The target was the chaperone NapD from Rhodospirillales: MGPEDIGELHIASLLVQRDPGQAGMVRDGLAGVPGAELQIEEGAKAIVTVEGASAGDIAEALTRIQLLPGVMSAVMVFHHQEAGEPDGGAERGVP

The starting antibody Fv, numbered sequentially along each chain: VH: EVQLQQSGPELVKPGASVKVSCKASGYTSDDYSEYWVKQNHGESLEWIAYIDTSYGYPFYNQKFQGKATVTLDKSSSTAFMHLNSLTSEDSAVYYCARGRYSLEFWGQGTLVTVSA VL: QAVVTQESALTTSPGETVTLTCRSSTGAISDDMLINWVQEKPDHLFSGLIGVFDKRLPGVPARFSGSLTGDKAVLTITGAQTEDEAIYFCALLYNQIWVFGGGTKLTVL

Modelled complex:
Amino acid sequence: MGPEDIGELHIASLLVQRDPGQAGMVRDGLAGVPGAELQIEEGAKAIVTVEGASAGDIAEALTRIQLLPGVMSAVMVFHHQEAGEPDGGAERGVP
Amino acid sequence: EVQLQQSGPELVKPGASVKVSCKASGYTSDDYSEYWVKQNHGESLEWIAYIDTSYGYPFYNQKFQGKATVTLDKSSSTAFMHLNSLTSEDSAVYYCARGRYSLEFWGQGTLVTVSA
Amino acid sequence: QAVVTQESALTTSPGETVTLTCRSSTGAISDDMLINWVQEKPDHLFSGLIGVFDKRLPGVPARFSGSLTGDKAVLTITGAQTEDEAIYFCALLYNQIWVFGGGTKLTVL
């Protein structure tokens, strides 16, 4: 639990498109993006989740992913959480 | 294979509330999204909400904010949808569904009838 | 938001290839949408057919395939069978919103 943990957590899913032959390079690049996690890969497409303390963190992560070598495009397609406390749990907000 | 078992049909009066349950079994993972869907008389489908089974935070279709509340009890693998202040327009069959970015597994449906 | 349009009804015969379409009022269905296909059999028996990235979901017969053709989503049934008589819905996820089509009633005679 960090000093700026005020109960705000943002989680979104990004649809990422890249050449299948560059999947390894893109995976390596994703490891360098804080809060990003590869969830699904199929052909030229992948789903990557990003999480952060603010909408700005999500937007920054999206931009970093869009600019990774090998990434052709990235867009937000699914919003898992925007803020607030989870029902039945208090462990949200710690990546 | 995931199987979803919903609670039985509800017959209620206007102004009442109902709570529909959806018990999941047969998981191989707990990182699914759980969705709630309304099927109206004309057989049209409307998405109500989803809740991520890992994080437990619901996200609502704006049309259903204030009408529906979705919760998840991970210890019993059961999701719930509470509908309040029911009117005849809420009479429908309600489904839960689960999948990773997919509407893969569906419950059998719960008929809610609001009758004066 | 978008209105998702499908053929209201189609009729086919056993062994025929049939194509069901799914269109969005906001223009072309594109690679930045997630597309699902769902089957409803009699007595409200729903099951997923095609999921994320056009993957055939587990247990779904190989005759079902999903694709994006031109600016529309397409479900193809190659060699339709009598048990394929059902209502087929497409669902689009875009901008964090799921929108269902009106469903196509497929009759197999």

All structures and effects on binding were computed with a model, and none was measured.

The first candidate changed heavy Tyr57 to Arg and light Lys55 to Arg. The tyrosine, in CDR-H2, lay against target Gln81, while the lysine, in CDR-L2, only grazed target Glu42. The pair was predicted to be tolerated without benefit, so the starting design remained the reference. Heavy Arg57 formed a salt bridge with target Glu82, but light Asp31 lost its bridge to target Lys45, perhaps cancelling the gain.

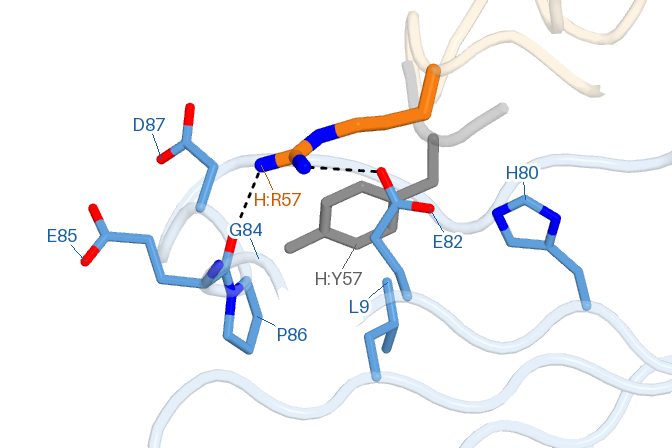
Heavy Tyr57 to Arg, with the old side chain gray, the new one orange and target residues, including His80 and Glu82, blue. In every panel, a dashed line is a polar contact in that particular model; the text follows the consensus of the predictions, so the two can differ.

Next came heavy Phe59 to Leu and heavy Tyr101 to Met. Phe59 brushed target His79, whereas Tyr101, in CDR-H3, hydrogen-bonded to target Ser13 amid Ile40, Ile47 and Phe78. The calculation strongly disfavored this candidate and could not place it reliably. Methionine offers neither ring nor hydroxyl, making it the likelier cause.

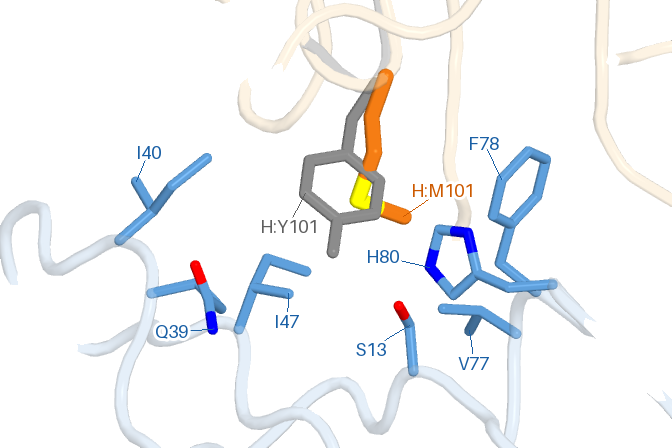
Heavy Tyr101 to Met, overlaid on the reference pose near target Ser13, Ile40, Ile47 and Phe78.

Heavy Tyr50 to Val, heavy Tyr57 to Val and light Lys55 to Asn replaced residues that met target Phe78, Gln81 and, faintly, Glu42, respectively. Together they were predicted to be damaging. The pose was uncertain, but valine at heavy 50 may have been too short to reach the target's phenylalanine.

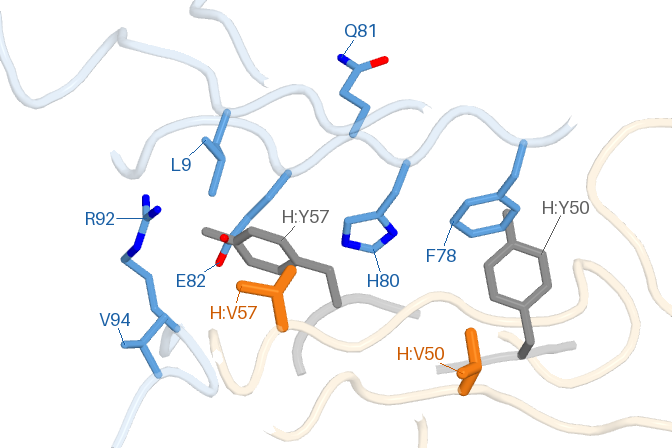
Heavy Tyr50 to Val and Tyr57 to Val, with target Phe78, His80 and Gln81.

Heavy Tyr57 to Leu, at the contact with target Gln81, was paired with light Ile29 to Val, which had no steady partner. This candidate was predicted to bind more tightly and became the reference. The pose shifted: heavy Leu57 settled against target Leu9, Ile11, His80 and Glu82, and heavy Tyr55 gained a hydrogen bond to target Glu51. Leucine probably suited the aliphatic patch on these strands, though light Val29, still out of contact, could have helped indirectly.

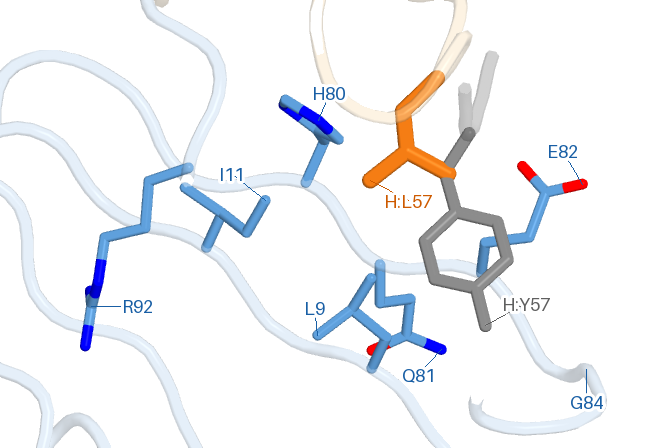
Heavy Tyr57 to Leu beside target Leu9, Ile11, His80 and Glu82.

In that reference, heavy Asp52 skimmed target His80, and heavy Arg100 made hydrogen bonds to target Gln39, including its backbone. Mutating Asp52 to Ser and Arg100 to Ile was computed to be unfavorable. In a shifted pose, Ser52 held no lasting contact and Ile100 leaned on target Ile40. The nonpolar contact apparently did not repay the lost hydrogen bonds.

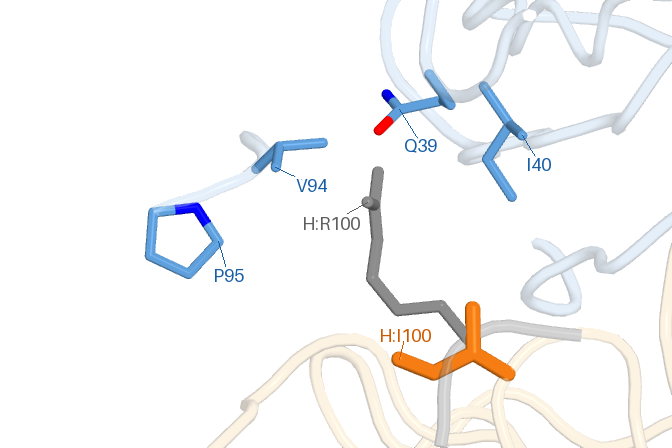
Heavy Arg100 to Ile near target Gln39 and Ile40.

Heavy Tyr101 to Phe removed the hydroxyl at target Ser13, while light Asp32 to Glu lengthened a CDR-L1 side chain that scarcely reached target Leu15 and Val77. The candidate was predicted to bind far more weakly. No dependable pose emerged, so blaming the missing hydrogen bond was a plausible inference only.

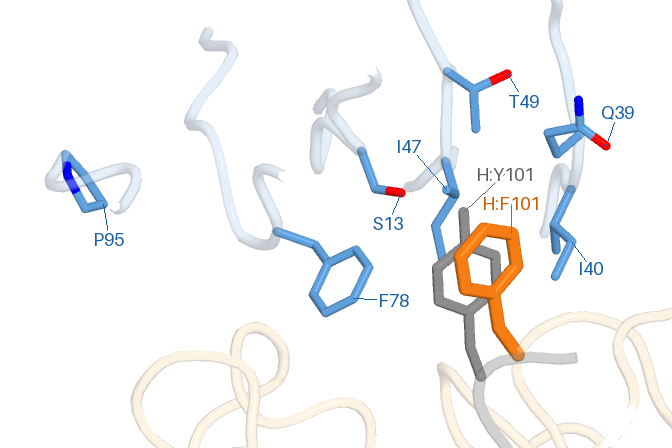
Heavy Tyr101 to Phe among target Ser13, Ile40, Ile47 and Phe78.

Heavy Asp31 to Glu and heavy Tyr32 to Pro altered CDR-H1 positions with no persistent target contact. They were predicted to be tolerated, with no real change, and were not kept. Neither new residue engaged NapD, which probably explained the indifference.

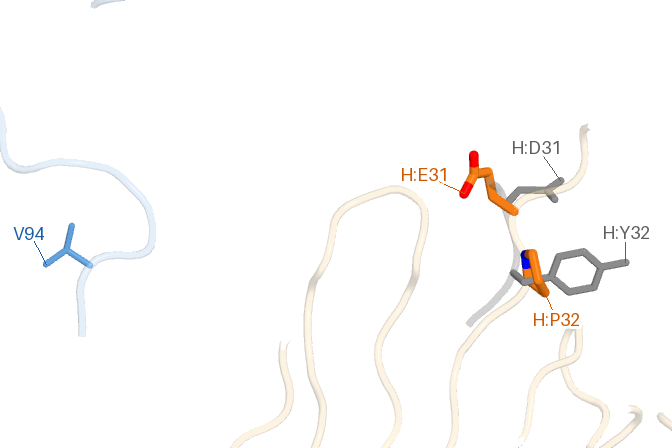
Heavy Asp31 to Glu and Tyr32 to Pro, with target Val94.

In CDR-L1, light Asp31 to Thr and light Leu34 to Asn replaced the salt-bridge partner of target Lys45 and a neighbor of target Phe78. The result was computed to be highly unfavorable, with no trustworthy placement. Losing the charge pair, putting a polar amide beside an aromatic ring, or both could have been responsible.

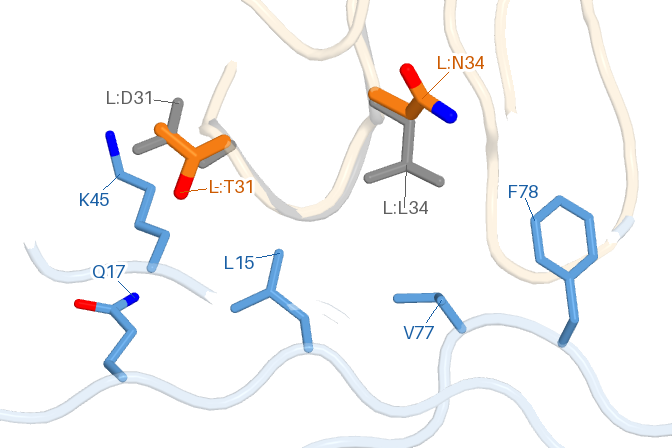
Light Asp31 to Thr and Leu34 to Asn, overlaid on the reference pose near target Lys45 and Phe78.

Another candidate joined heavy Ser33 to Thr with light Phe53 to Tyr. The serine had no regular partner, but the CDR-L2 phenylalanine nestled among target Leu15, Ile40, Glu42, Lys45, Ala46 and Ile47. These mutations were predicted to be severely damaging. The binding mode was unresolved, though an added hydroxyl might have been hard to accommodate in that largely nonpolar site.

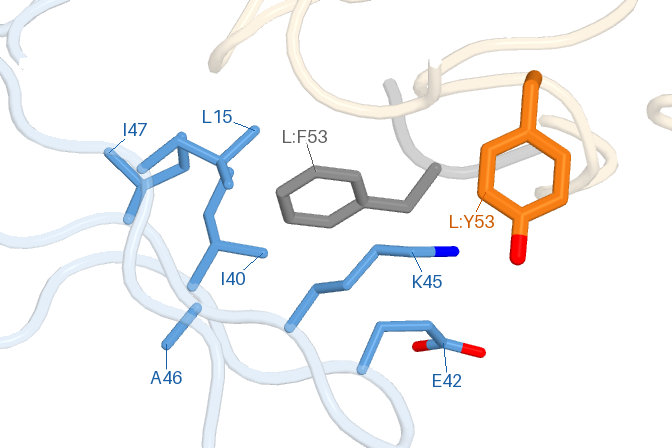
Light Phe53 to Tyr, overlaid on the reference pose among target Leu15, Ile40 and Ile47.

Heavy Tyr35 to Phe, at a position now without steady contact, accompanied heavy Tyr101 to Lys, at the site around target Ser13 and Ile47. The pair was heavily disfavored by the calculation. There was no reliable structure to inspect, but burying a charge among hydrophobic residues would probably have been costly.

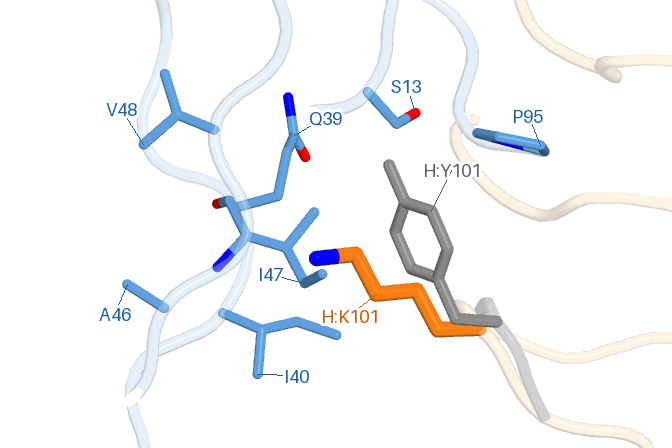
Heavy Tyr101 to Lys, overlaid on the reference pose near target Ser13, Ile40 and Ile47.

Light Asp32 to Glu was then combined with light Lys55 to Ile. The aspartate lay at the fringe of target Leu15 and Val77, and the lysine had no stable contact. The combination was predicted to be advantageous and became the reference. Glu32 now rested on target Leu15, Val75 and Val77, and Ile55 on target Glu42, suggesting better packing from either or both. Glu32's presence here also pointed to heavy Phe101 as the problem in the earlier pairing.

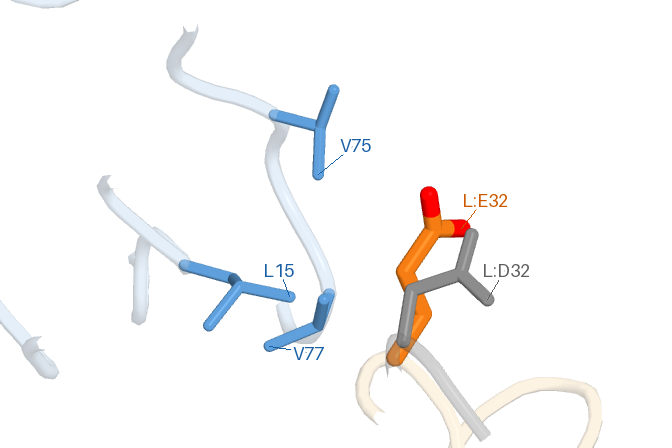
Light Asp32 to Glu beside target Leu15, Val75 and Val77.

Heavy Ser33 to Asn and light Phe53 to Met revisited the noncontacting serine and the ring lying among target Leu15, Ile40 and Ile47. This candidate was predicted to bind more weakly. Asn33 stayed unengaged and Met53 kept the same neighbors, so the contacts did not explain the loss. A flexible chain may simply have filled the site less well than a flat ring.

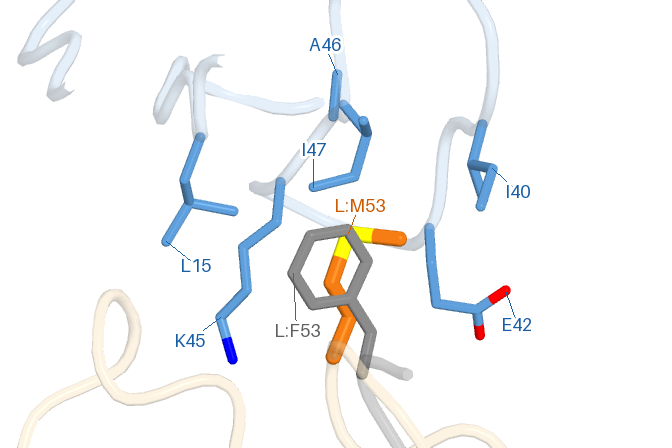
Light Phe53 to Met among target Leu15, Ile40, Lys45 and Ile47.

In CDR-H3, heavy Arg100 to Trp and heavy Tyr101 to His exchanged the hydrogen-bonding partners of target Gln39 and Ser13. The effect was computed to be very unfavorable, and the pose became doubtful. Tryptophan probably could not reproduce arginine's polar reach, nor histidine span the distance that tyrosine did.

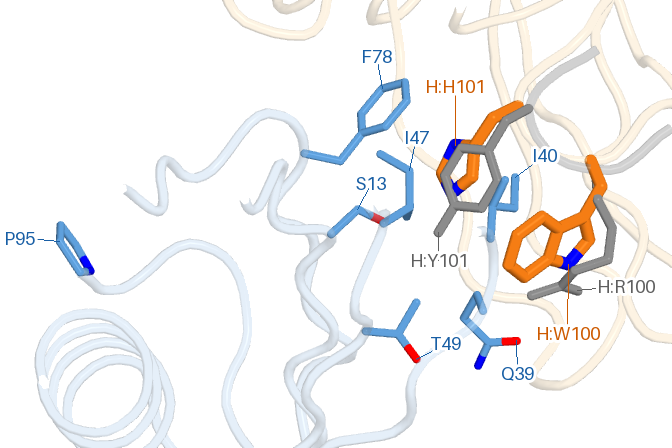
Heavy Arg100 to Trp and Tyr101 to His near target Ser13, Gln39 and Ile40.

The reversions light Glu32 to Asp and light Ile55 to Lys came with light Gln96 to Met. Glu32 had touched target Leu15, Val75 and Val77, and Ile55 target Glu42. Gln96, in CDR-L3, lay along target Phe78 and His79, hydrogen-bonding to the latter's backbone. The calculation disfavored this set by a wide margin. Both reverted residues kept only glancing contacts, and Met96 touched target Met76, Phe78 and His79 without the hydrogen bond. Looser packing and the missing bond may both have mattered.

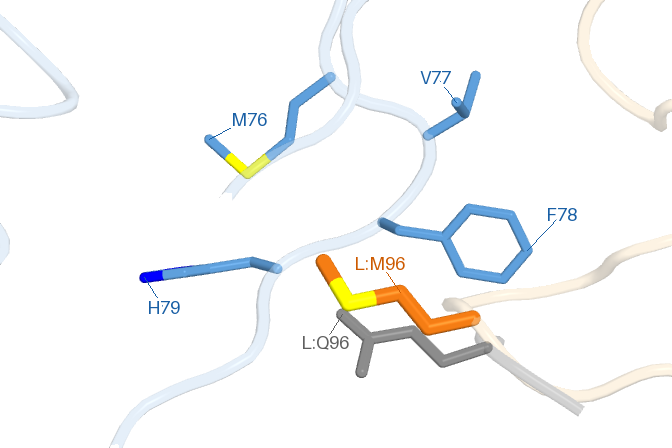
Light Gln96 to Met alongside target Met76, Phe78 and His79.

Heavy Asp31 to Lys, heavy Ser54 to Arg and light Ile35 to Val all changed residues lacking a steady target contact. The candidate was computed to be favorable and took over as the reference. Lys31 formed a salt bridge with target Glu37, and Arg54 with target Glu37 and Glu51, while Val35 remained out of contact. Charge complementarity was the likely reason, consistent with glutamate having found no partner at heavy 31, although no mutation was tested alone.

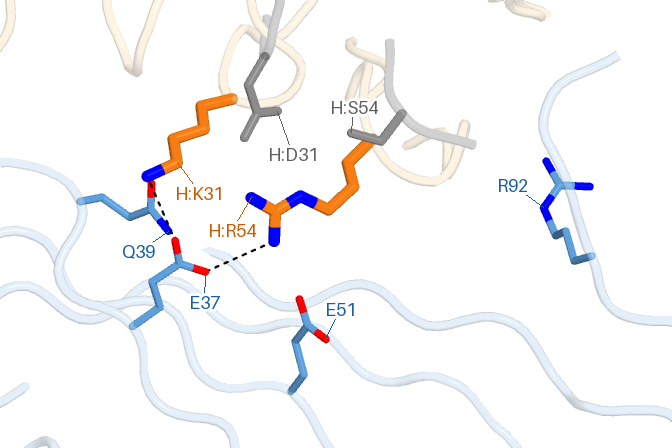
Heavy Asp31 to Lys and Ser54 to Arg near target Glu37 and Glu51.

Heavy Tyr50 to Asn, heavy Phe59 to Met and light Gln96 to Ile followed. Tyr50 had rested against target Phe78 and His80, Phe59 had grazed target His79 and His80, and Gln96 had held the backbone of target His79. The mutations were predicted to be damaging. Met59 reached target His80, but Asn50 and light Trp98 lost contact with target Phe78, and Ile96 could not make the backbone bond. These losses presumably outweighed the gain.

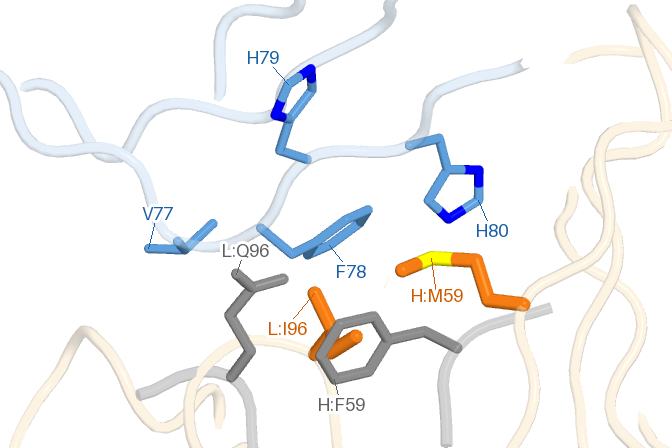
Light Gln96 to Ile and heavy Phe59 to Met, with target Phe78, His79 and His80.

The best design overall carried heavy Lys31, Arg54 and Leu57 with light Val29, Glu32, Val35 and Ile55. It was predicted to bind far more tightly than the start, with moderate confidence in the modelled interface.

Its sequence was: VH: EVQLQQSGPELVKPGASVKVSCKASGYTSDKYSEYWVKQNHGESLEWIAYIDTRYGLPFYNQKFQGKATVTLDKSSSTAFMHLNSLTSEDSAVYYCARGRYSLEFWGQGTLVTVSA VL: QAVVTQESALTTSPGETVTLTCRSSTGAVSDEMLVNWVQEKPDHLFSGLIGVFDIRLPGVPARFSGSLTGDKAVLTITGAQTEDEAIYFCALLYNQIWVFGGGTKLTVL

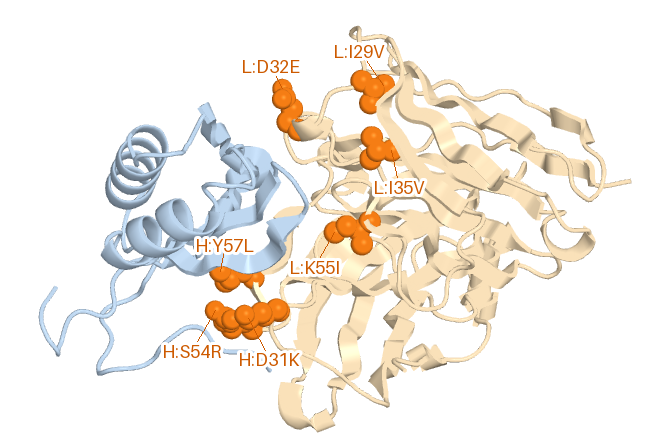
The final complex, with NapD pale blue, the Fv pale orange and side chains that differ from the start as orange spheres.

The predictions favored a binder that covered NapD's hydrophobic strands with aromatic rings: tyrosine at heavy 101 bonded to target Ser13, phenylalanine at light 53 against target Leu15, Ile40 and Ile47, and tyrosine at heavy 50 over target Phe78. Around these they favored polar anchors, with heavy Arg100 at target Gln39, light Gln96 at the backbone of target His79, and light Asp31 at target Lys45.

The predicted gains accompanied changes at the rim: leucine at heavy 57 near target Leu9 and Ile11, glutamate at light 32 with isoleucine at light 55, and positive charges at heavy 31 and 54 facing target Glu37 and Glu51. Since mutations came in groups, these individual preferences remained inferences. The moves to avoid, by the calculation, were trading polar anchors for hydrophobic side chains and replacing the central aromatics, even with residues differing by a single hydroxyl.